The binder covered a patch of sarcoplasmic calcium-binding protein-like from Lingula unguis where a helix carrying both arginines and greasy side chains ran into an acidic loop. The target's C-terminal tail lay along one edge, and short stretches from two other parts of the chain completed the surface. The sequence used may have been one domain of the protein.

Target sequence: MSASAPYPEFWVRKMRSVFVMFDHDLDGVVKKNDFVDFCIARAKCLLKQEQIDTFKDQINNAWDYFWAGPEKRVNVTLRDCIYNHARTFREPTFQEEQRKWLYVYFDTVADKNGHGYITRKEYEEFLGLFGVHPLSVPPSFEALDTDGDGQISKEEFVNAAVGFFCCTADTPAKLFMGPFLA

The binder was a 72-residue helical minibinder.

Starting binder sequence: MSKELKERLGVILDGAIIKPEDAREEYRSLSEEERRQVRDAIDERLETAELLSPGQRKVLERARKIIREVDA

Predicted structure:
């Protein structure tokens, strides 16, 4: 059976790309505890303690709101992942919750000195939380750093995330979560 | 690769995640030229596999195995 869905094809490819990042055994299922525990284990290697505590709340909220869906799933198939993220096309507040999550992450975890931007190193830490290899980061950073000043503003960061998760066009924002699968 | 063929590659990758027979059927339905382009796209991506997540690498490797079995 084809896995075709009523959703825009390029957007589906982005959701597949992020799904397989977390389906570490590639059995077609992302489990809540594996998702949360994986990211927290990364956070313990990459972040200071006060950021780790904030990030624990953040990653649980990301699962509960964006991955689990209304059925409060603890096991998410690729089809569930696509369906639940497709709420961005159907629910007026879904994209706003995405933006809120990213603003909180940026302000409380990423931007350590409150300057309103994050460095390449801070962006590398962000992607590292999700298992992206540091050598994969430069193309993603360049895609987000549109004015080439070596810094990503909060608005660039959030707009790139919205471009990845919530939009259908093939743009550089496809690299927001690191390498794009295909 | 055309937009249409990129979409069909997506079907092959979905099958590699969920149900290998779906990937085989989609690949079988491709012309010889389309099959070549799919093989080349997967092989090219795997040339820098160390830059992919483990899951991304694994799905491409599985897809490559499936399509090679069809070609055999």
């Amino acid at each position: 059976m084809s896995a075709s869905a009523p959703y825009p094809e390029f957007w589906v490819r982005k959701m597949r790309s992020v799904f397989v990042m977390f389906d570490h055994d590639l059995d077609g299922v992302v489990k809540k505890n594996d998702f949360v525990d994986f990211c927290i284990a990364r956070a313990k290697c990459l972040l200071k303690q006060e950021q780790i505590d904030t990030f624990k709340d953040q990653i649980n909220n990301a699962w509960d709101y964006f991955w689990a869906g209304p059925e409060k799933r603890v096991n998410v198939t690729l089809r569930d992942c696509i369906y639940n993220h497709a709420r961005t096309f159907r629910e007026p507040t879904f994209q706003e919750e995405q933006r809120k999550w990213l603003y909180v992450y940026f302000d409380t975890v990423a931007d350590k000195n409150g300057h309103g931007y994050i460095t390449r190193k801070e962006y590398e830490e962000f992607l590292g939380l999700f298992g992206v290899h540091p050598l994969s980061v430069p193309p993603s950073f360049e895609a987000l750093d549109t004015d080439g000043d070596g810094q990503i503003s909060k608005e660039e960061f959030v707009n790139a995330a919205v471009g990845f998760f919530c939009c259908t066009a093939d743009t550089p924002a496809k690299l927001f979560m690191g390498p794009f699968l295909a | 690769m055309s937009k249409e063929l990129k979409e069909r590659l997506g079907v092959i990758l979905d099958g590699a995640i969920i149900k290998p027979e779906d990937a085989r059927e989609e690949y079988r339905s491709l012309s010889e030229e389309e099959r070549r382009q799919v093989r080349d796209a997967i092989d090219e991506r795997l040339e820098t596999a160390e830059l992919l997540s483990p899951g991304q690498r694994k799905v491409l490797e599985r897809a490559r195995k499936i399509i090679r079995e069809v070609d055999a």

Every structure and outcome here was computed by a model; none has been tested at the bench.

In the starting model, binder helices 1 and 4 did most of the work. On helix 1, D14 formed a salt bridge with the target's R16, the backbone of G10 hydrogen-bonded to R16, and I17 and I18 covered R16, V20, L26 and L78. On helix 4, Q56, K58, V59, L60 and R62 met S17, V20, the loop around H24 and L26, and the tail at P179 and L181. R45, on helix 3, also reached the tail. Each round below changed the incumbent, meaning the best design so far.

Round 1 tried V59->L. V59, on helix 4, sat against the target's V20, L26 and L181. The mutation seemed to help binding, by the model's estimate, and L59 joined the incumbent. L59 settled on L26, while neighboring L51 picked up H133 and K58 picked up D25. R45 lost its hydrogen bond to the backbone of L181. The longer greasy side chain probably suited L26 better.

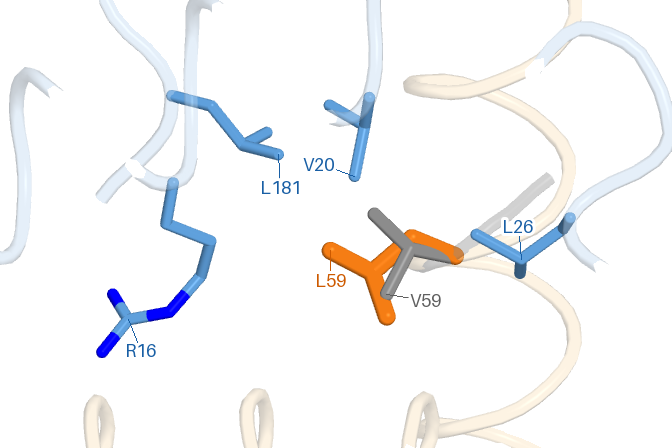
V59->L, with the old side chain in gray, the new one in orange and the target's R16, V20, L26 and L181 in blue. In every panel, a dashed line is a polar contact in that particular model; a bond that most other predictions lack is treated as absent in the text.

Round 2 tried I18->E. I18, on helix 1, rested on the target's L78. The predicted outcome was a loss of binding, and the incumbent stood. E18 made only loose contact with T77, L78 and R79. Giving up a greasy contact with L78 may explain the loss.

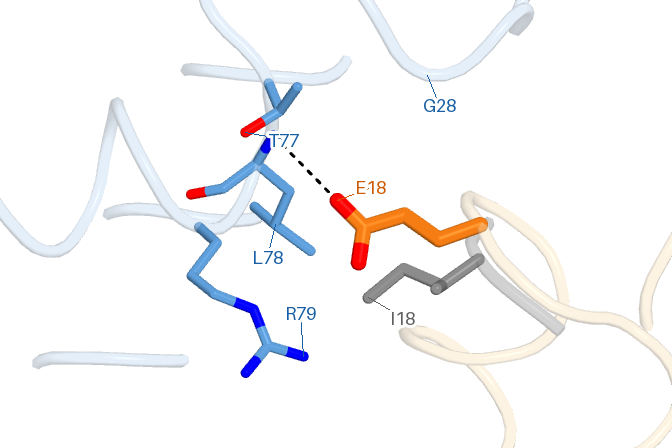
I18->E beside the target's G28, T77, L78 and R79.

Round 3 paired V11->A with K58->E. V11, on helix 1, had no steady contact with the target; K58, on helix 4, hydrogen-bonded to the backbone of H24 and lay against D25 and L26. Predicted verdict: impaired binder, so neither mutation was kept. A11 still touched nothing steadily, and E58 kept only L26. A negative charge near the target's D25 was probably unwelcome, though the pair was not separated.

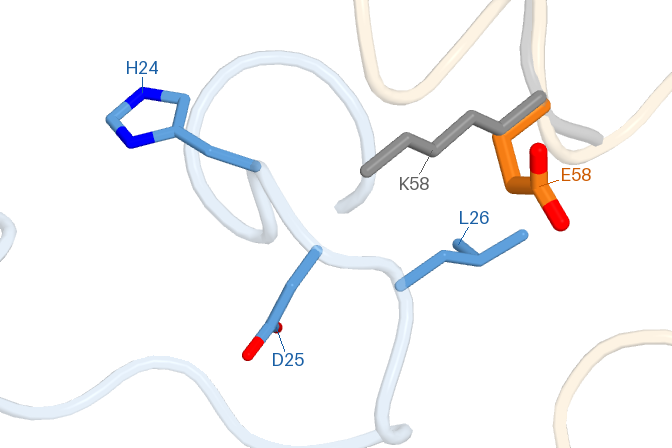
K58->E beside the target's H24, D25 and L26.

Round 4 paired D14->N with R62->M. D14 held its salt bridge with the target's R16, and R62, on helix 4, hydrogen-bonded to the backbone of L26 while lying against that residue. Together they seemed to hurt predicted binding badly, and the incumbent stood. The model gave no reliable placement, so no new contacts could be read. Both mutations removed a charge, which may have mattered, but the round could not say which one did the damage.

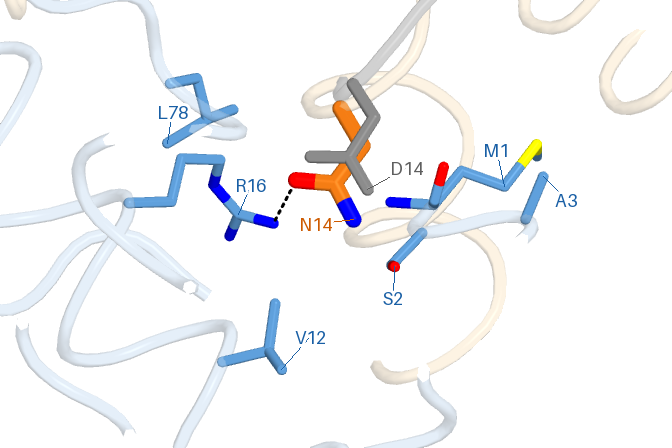
D14->N beside the target's M1, S2, A3, V12, R16 and L78.

Round 5 paired G55->F with L60->V, both on helix 4. G55 passed loosely by the target's V20, D23, H24 and L26, and L60 lay on L181. The predicted outcome was a large loss of binding, and neither was carried forward. Again the model could not place the binder reliably. The added bulk at 55 was a possible cause, but L60->V could not be excluded.

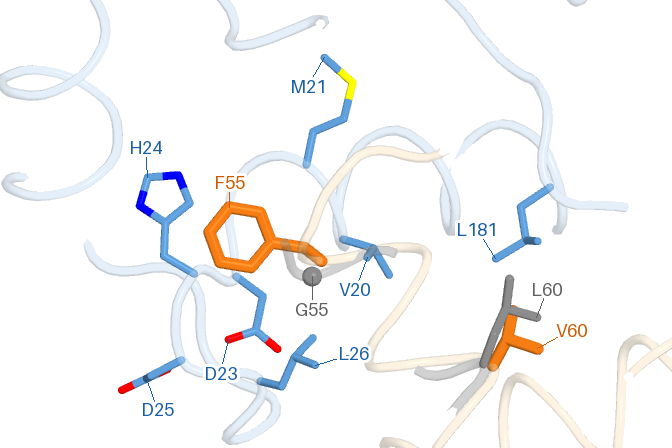
G55->F and L60->V beside the target's V20, M21, D23, H24, D25, L26 and L181.

Round 6 tried G55->Y alone, at the same glycine near V20, D23, H24 and L26. Predicted verdict: a severely impaired binder, and G55 stayed. No trustworthy pose came back. With nothing else changed, the loss belonged to this mutation, probably because a large aromatic ring had too little room there.

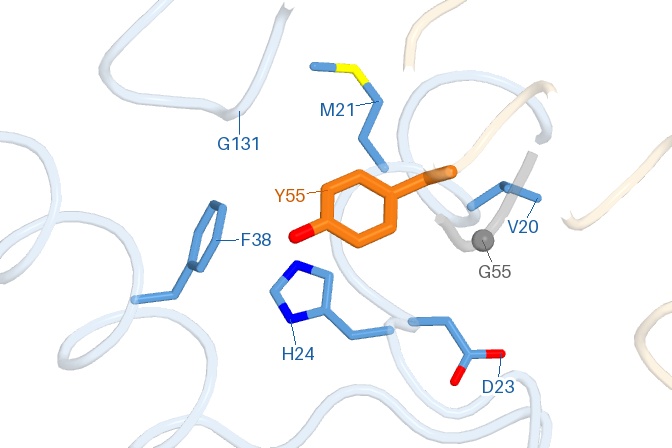
G55->Y beside the target's V20, M21, D23, H24, F38 and G131.

Round 7 tried E47->A. E47, on helix 3, had no steady contact with the target. The mutation seemed not to matter for predicted binding, and the incumbent was left as it was. A47 touched nothing steadily either, which fits a position outside the interface.

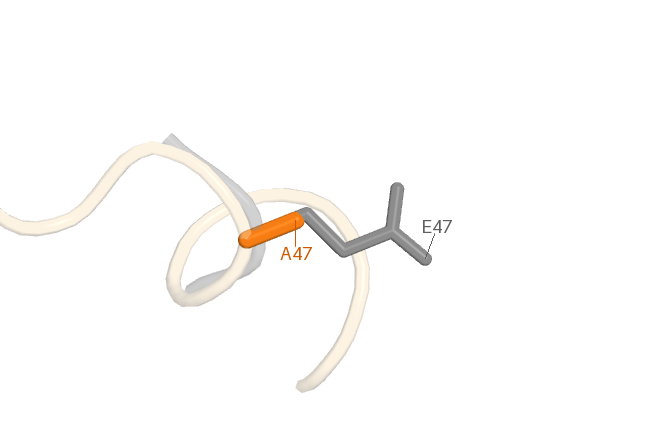
E47->A, with no target residue close enough to be drawn.

Round 8 tried K58->R, at the lysine that hydrogen-bonded to the backbone of H24 and lay against D25 and L26. The predicted outcome was a large loss of binding, and K58 stayed. R58 kept the hydrogen bond and the contact with L26 but gave up D25. Since the positive charge was preserved, these contacts do not explain so large a drop.

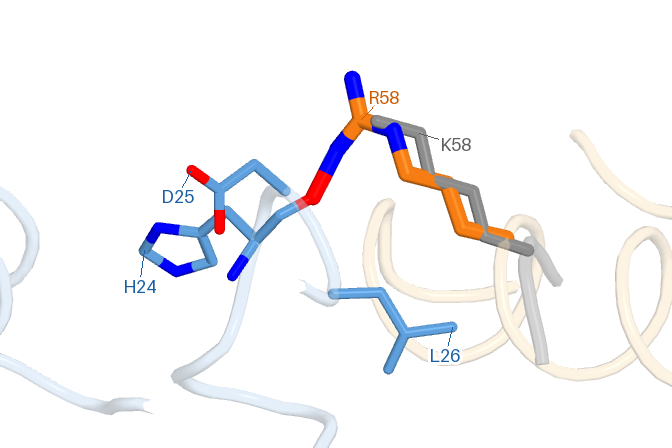
K58->R beside the target's H24, D25 and L26.

Round 9 paired E50->Q with R62->K. E50, on helix 3, sat loosely near the target's H133; R62 hydrogen-bonded to the backbone of L26 and lay on it. Predicted verdict: impaired binder, and both originals stayed. Q50 remained loose, near H133 and S136, and K62 kept L26 without the hydrogen bond. Nearby, L51 lost L135, and K58 lost D25 and L26. Those losses fit a weaker interface, but do not show which mutation caused them.

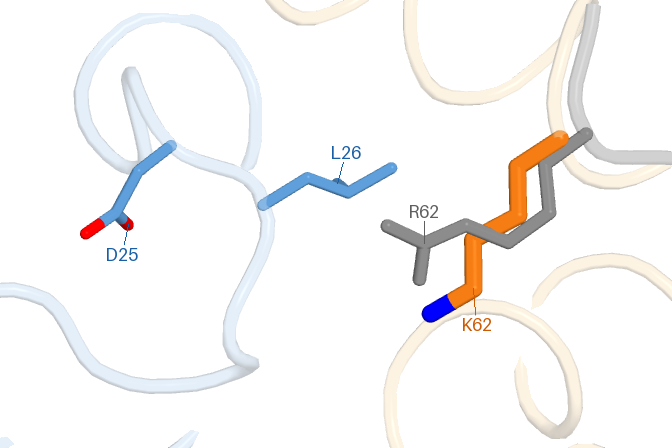
R62->K beside the target's D25 and L26.

Round 10 paired E7->D with L51->W. E7, on helix 1, lay against the target's E9, a residue of like charge; L51, on helix 3, covered H133 and L135. The pair seemed to hurt binding in the prediction, and the incumbent stood. D7 still lay against E9 and gained a salt bridge with R13, while W51 kept both of L51's partners. D14 now came close to E9, and that repulsion may have cost something, but the contacts offer no clear explanation.

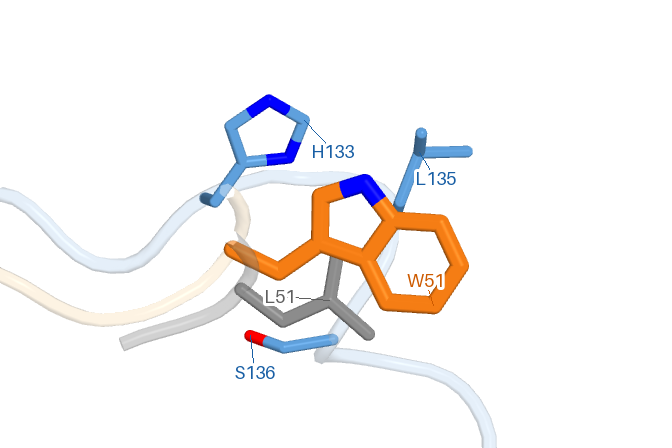
L51->W beside the target's H133, L135 and S136.

Round 11 tried R45->D. R45, on helix 3, by now only grazed the target's L181 and A182. The predicted outcome was a gain in binding, and D45 joined the incumbent. Its side chain hydrogen-bonded to the backbone of A182, L52 came to rest on L181, and Q56 on M21. I17 lost L78. The new hydrogen bond was the likeliest reason.

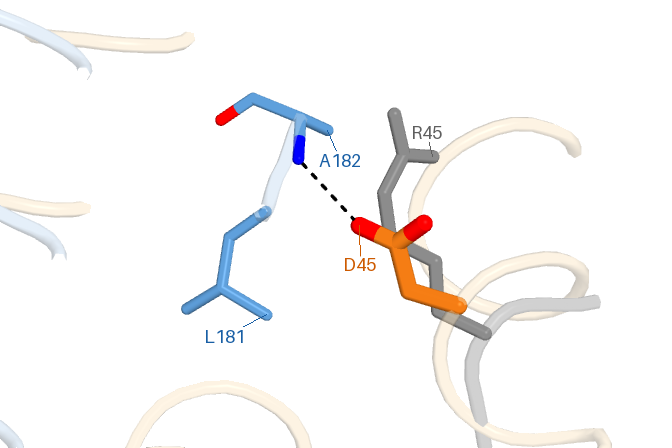
R45->D beside the target's L181 and A182.

Round 12 paired L13->A with S53->Q. L13, on helix 1, lay against the target's R16; S53, in a loop, lay against M21. Predicted verdict: a severely impaired binder, and neither was kept. A13 still met R16. Q53 gained many contacts, including hydrogen bonds to S17 and to the tail's backbone at M177, G178 and P179, while Q56 lost V20. More contacts with a worse result is a puzzle the model does not resolve.

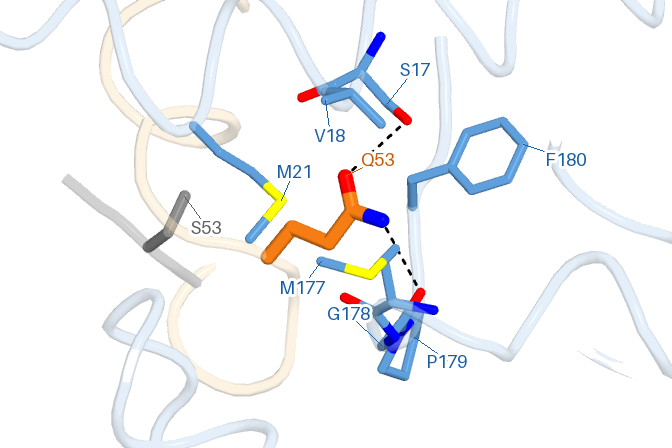
S53->Q beside the target's S17, V18, M21, M177, G178, P179 and F180, with the earlier binder laid onto the new pose.

Round 13 paired I18->E with I67->M. In this incumbent, neither I18 on helix 1 nor I67 on helix 4 had a steady contact with the target. Together they seemed to help binding, according to the model, and both joined the incumbent. E18 now lay against L78, and M67 touched nothing. D14 gained a hydrogen bond to the backbone of S4, and I17 regained L78. Unlike in round 2, I18 had no greasy contact to give up, which may be why glutamate was tolerated; the gain itself cannot be assigned to either mutation.

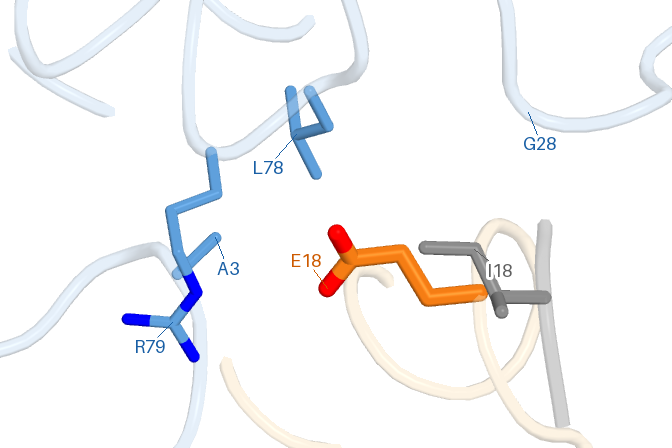
I18->E beside the target's A3, G28, L78 and R79.

Round 14 tried R62->K alone, at the arginine that hydrogen-bonded to the backbone of L26 and lay on it. The predicted outcome was no real change in binding, and R62 stayed. K62 lost the hydrogen bond but still covered L26. Keeping the positive charge and that contact was apparently enough.

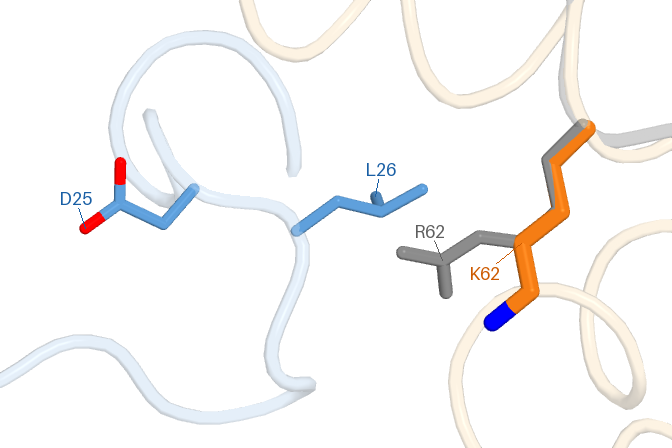
R62->K beside the target's D25 and L26.

Round 15 tried D45->F. D45 lay against the target's L181 and A182 and hydrogen-bonded to the backbone of A182. Predicted verdict: a severely impaired binder, and D45 stayed. F45 covered the same two residues without the hydrogen bond, which a phenyl side chain cannot make. K6 also lost E9, D14 the backbone of S4, and L52 its hold on L181. The missing hydrogen bond probably contributed.

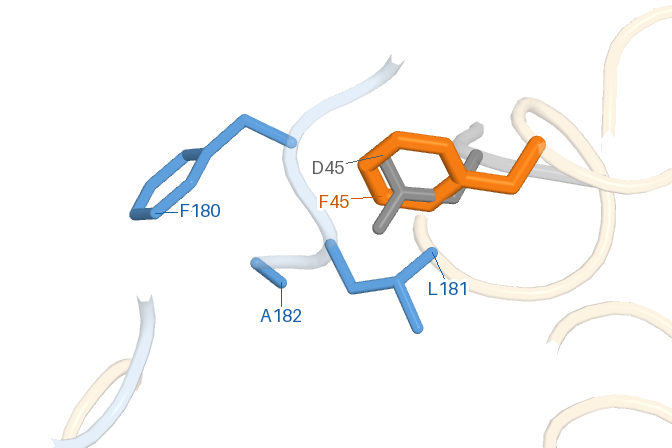
D45->F beside the target's F180, L181 and A182.

Round 16 tried I17->R. I17, on helix 1, lay against the target's R16, V20 and L78. The mutation seemed to hurt predicted binding badly, and I17 stayed. No dependable pose was returned. A positive charge placed among greasy side chains and near the target's own R16 was probably a poor fit.

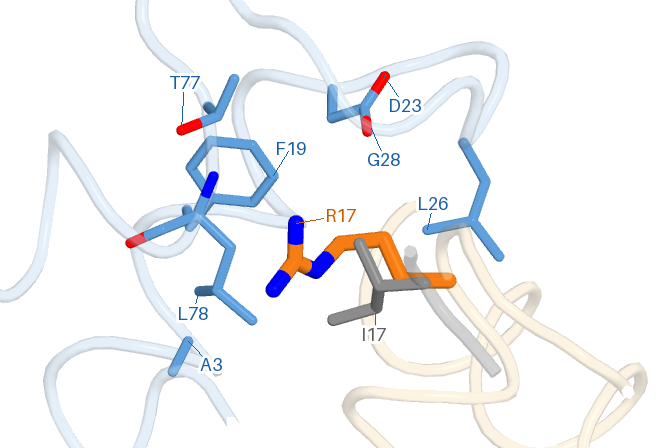
I17->R laid onto the earlier design's pose, beside the target's A3, F19, D23, L26, G28, T77 and L78.

Round 17 paired V11->A with L52->F. V11 now lay against the target's S2, and L52, in a loop, against P179 and L181. The predicted outcome was no real change in binding, and neither was adopted. A11 only grazed S2, while F52 kept both of L52's partners. L60 gained L181 and K58 lost a salt bridge with D25. One greasy side chain seemed able to stand in for another at 52.

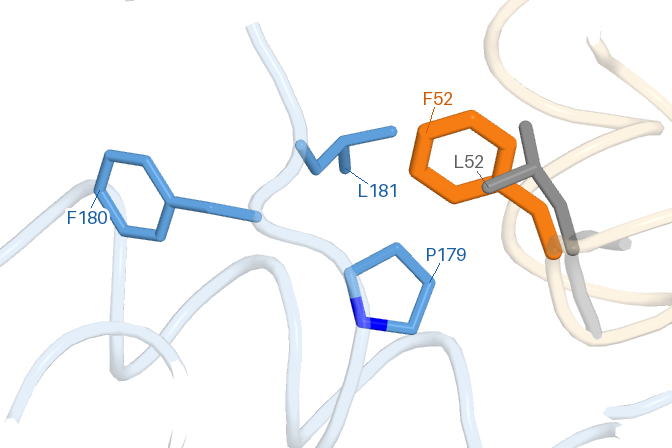
L52->F beside the target's P179, F180 and L181.

Round 18 paired I17->L with Q56->I. I17 covered R16, V20 and L78; Q56, on helix 4, hydrogen-bonded to the side chain and backbone of S17 and lay against V20, M21 and L181. Predicted verdict: a severely impaired binder, and the incumbent stood. L17 spread over F19, V20, L26, G28 and L78, but I56 kept only V20, and D14 lost its hydrogen bonds to S4. Isoleucine's side chain cannot hydrogen-bond, so losing S17 may have weighed heavily, though the pair was not separated.

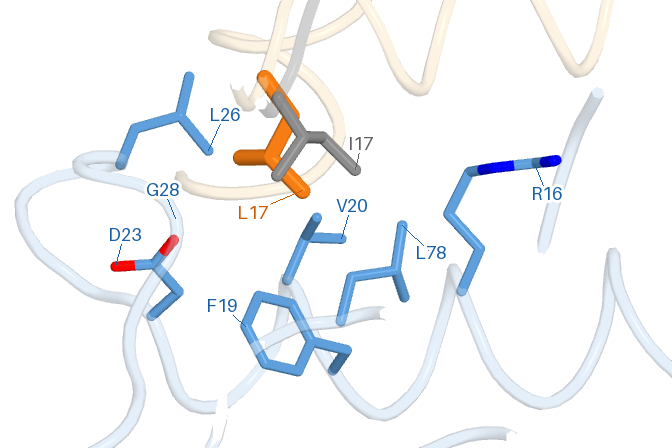
I17->L beside the target's R16, F19, V20, D23, L26, G28 and L78.

The last incumbent was the best design overall, carrying V59->L, R45->D, I18->E and I67->M, and it was predicted to bind far better than the start.

Final binder sequence: MSKELKERLGVILDGAIEKPEDAREEYRSLSEEERRQVRDAIDEDLETAELLSPGQRKLLERARKIMREVDA

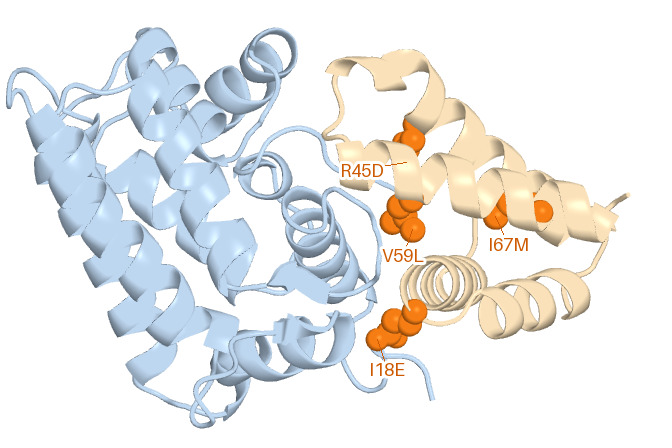
The whole final complex, with the target in pale blue, the binder in pale orange and the side chains that differ from the start as orange spheres.

For this target, the predictions favored a greasy core on the binder, ringed by well-placed polar and charged groups. Leucine at 59 was preferred to valine over the target's L26, and isoleucine at 17 suited V20 and L78, where arginine did badly. Position 45 favored a short acid that could hydrogen-bond to the tail's backbone at A182, over both arginine and phenylalanine. Lysine at 58 was favored beside H24 and D25; even arginine was costly there. At 62, arginine and lysine served equally well when compared alone. D14 against R16 and Q56 against S17 also looked worth keeping, though their replacements were tested only alongside other mutations. Glutamate at 18 depended on context, losing in one incumbent and belonging to a winning pair in another. The main things to avoid were a bulky ring at G55, a positive charge at 17, and counting contacts as proof of better binding, since the S53->Q pair made more of them and still fared much worse.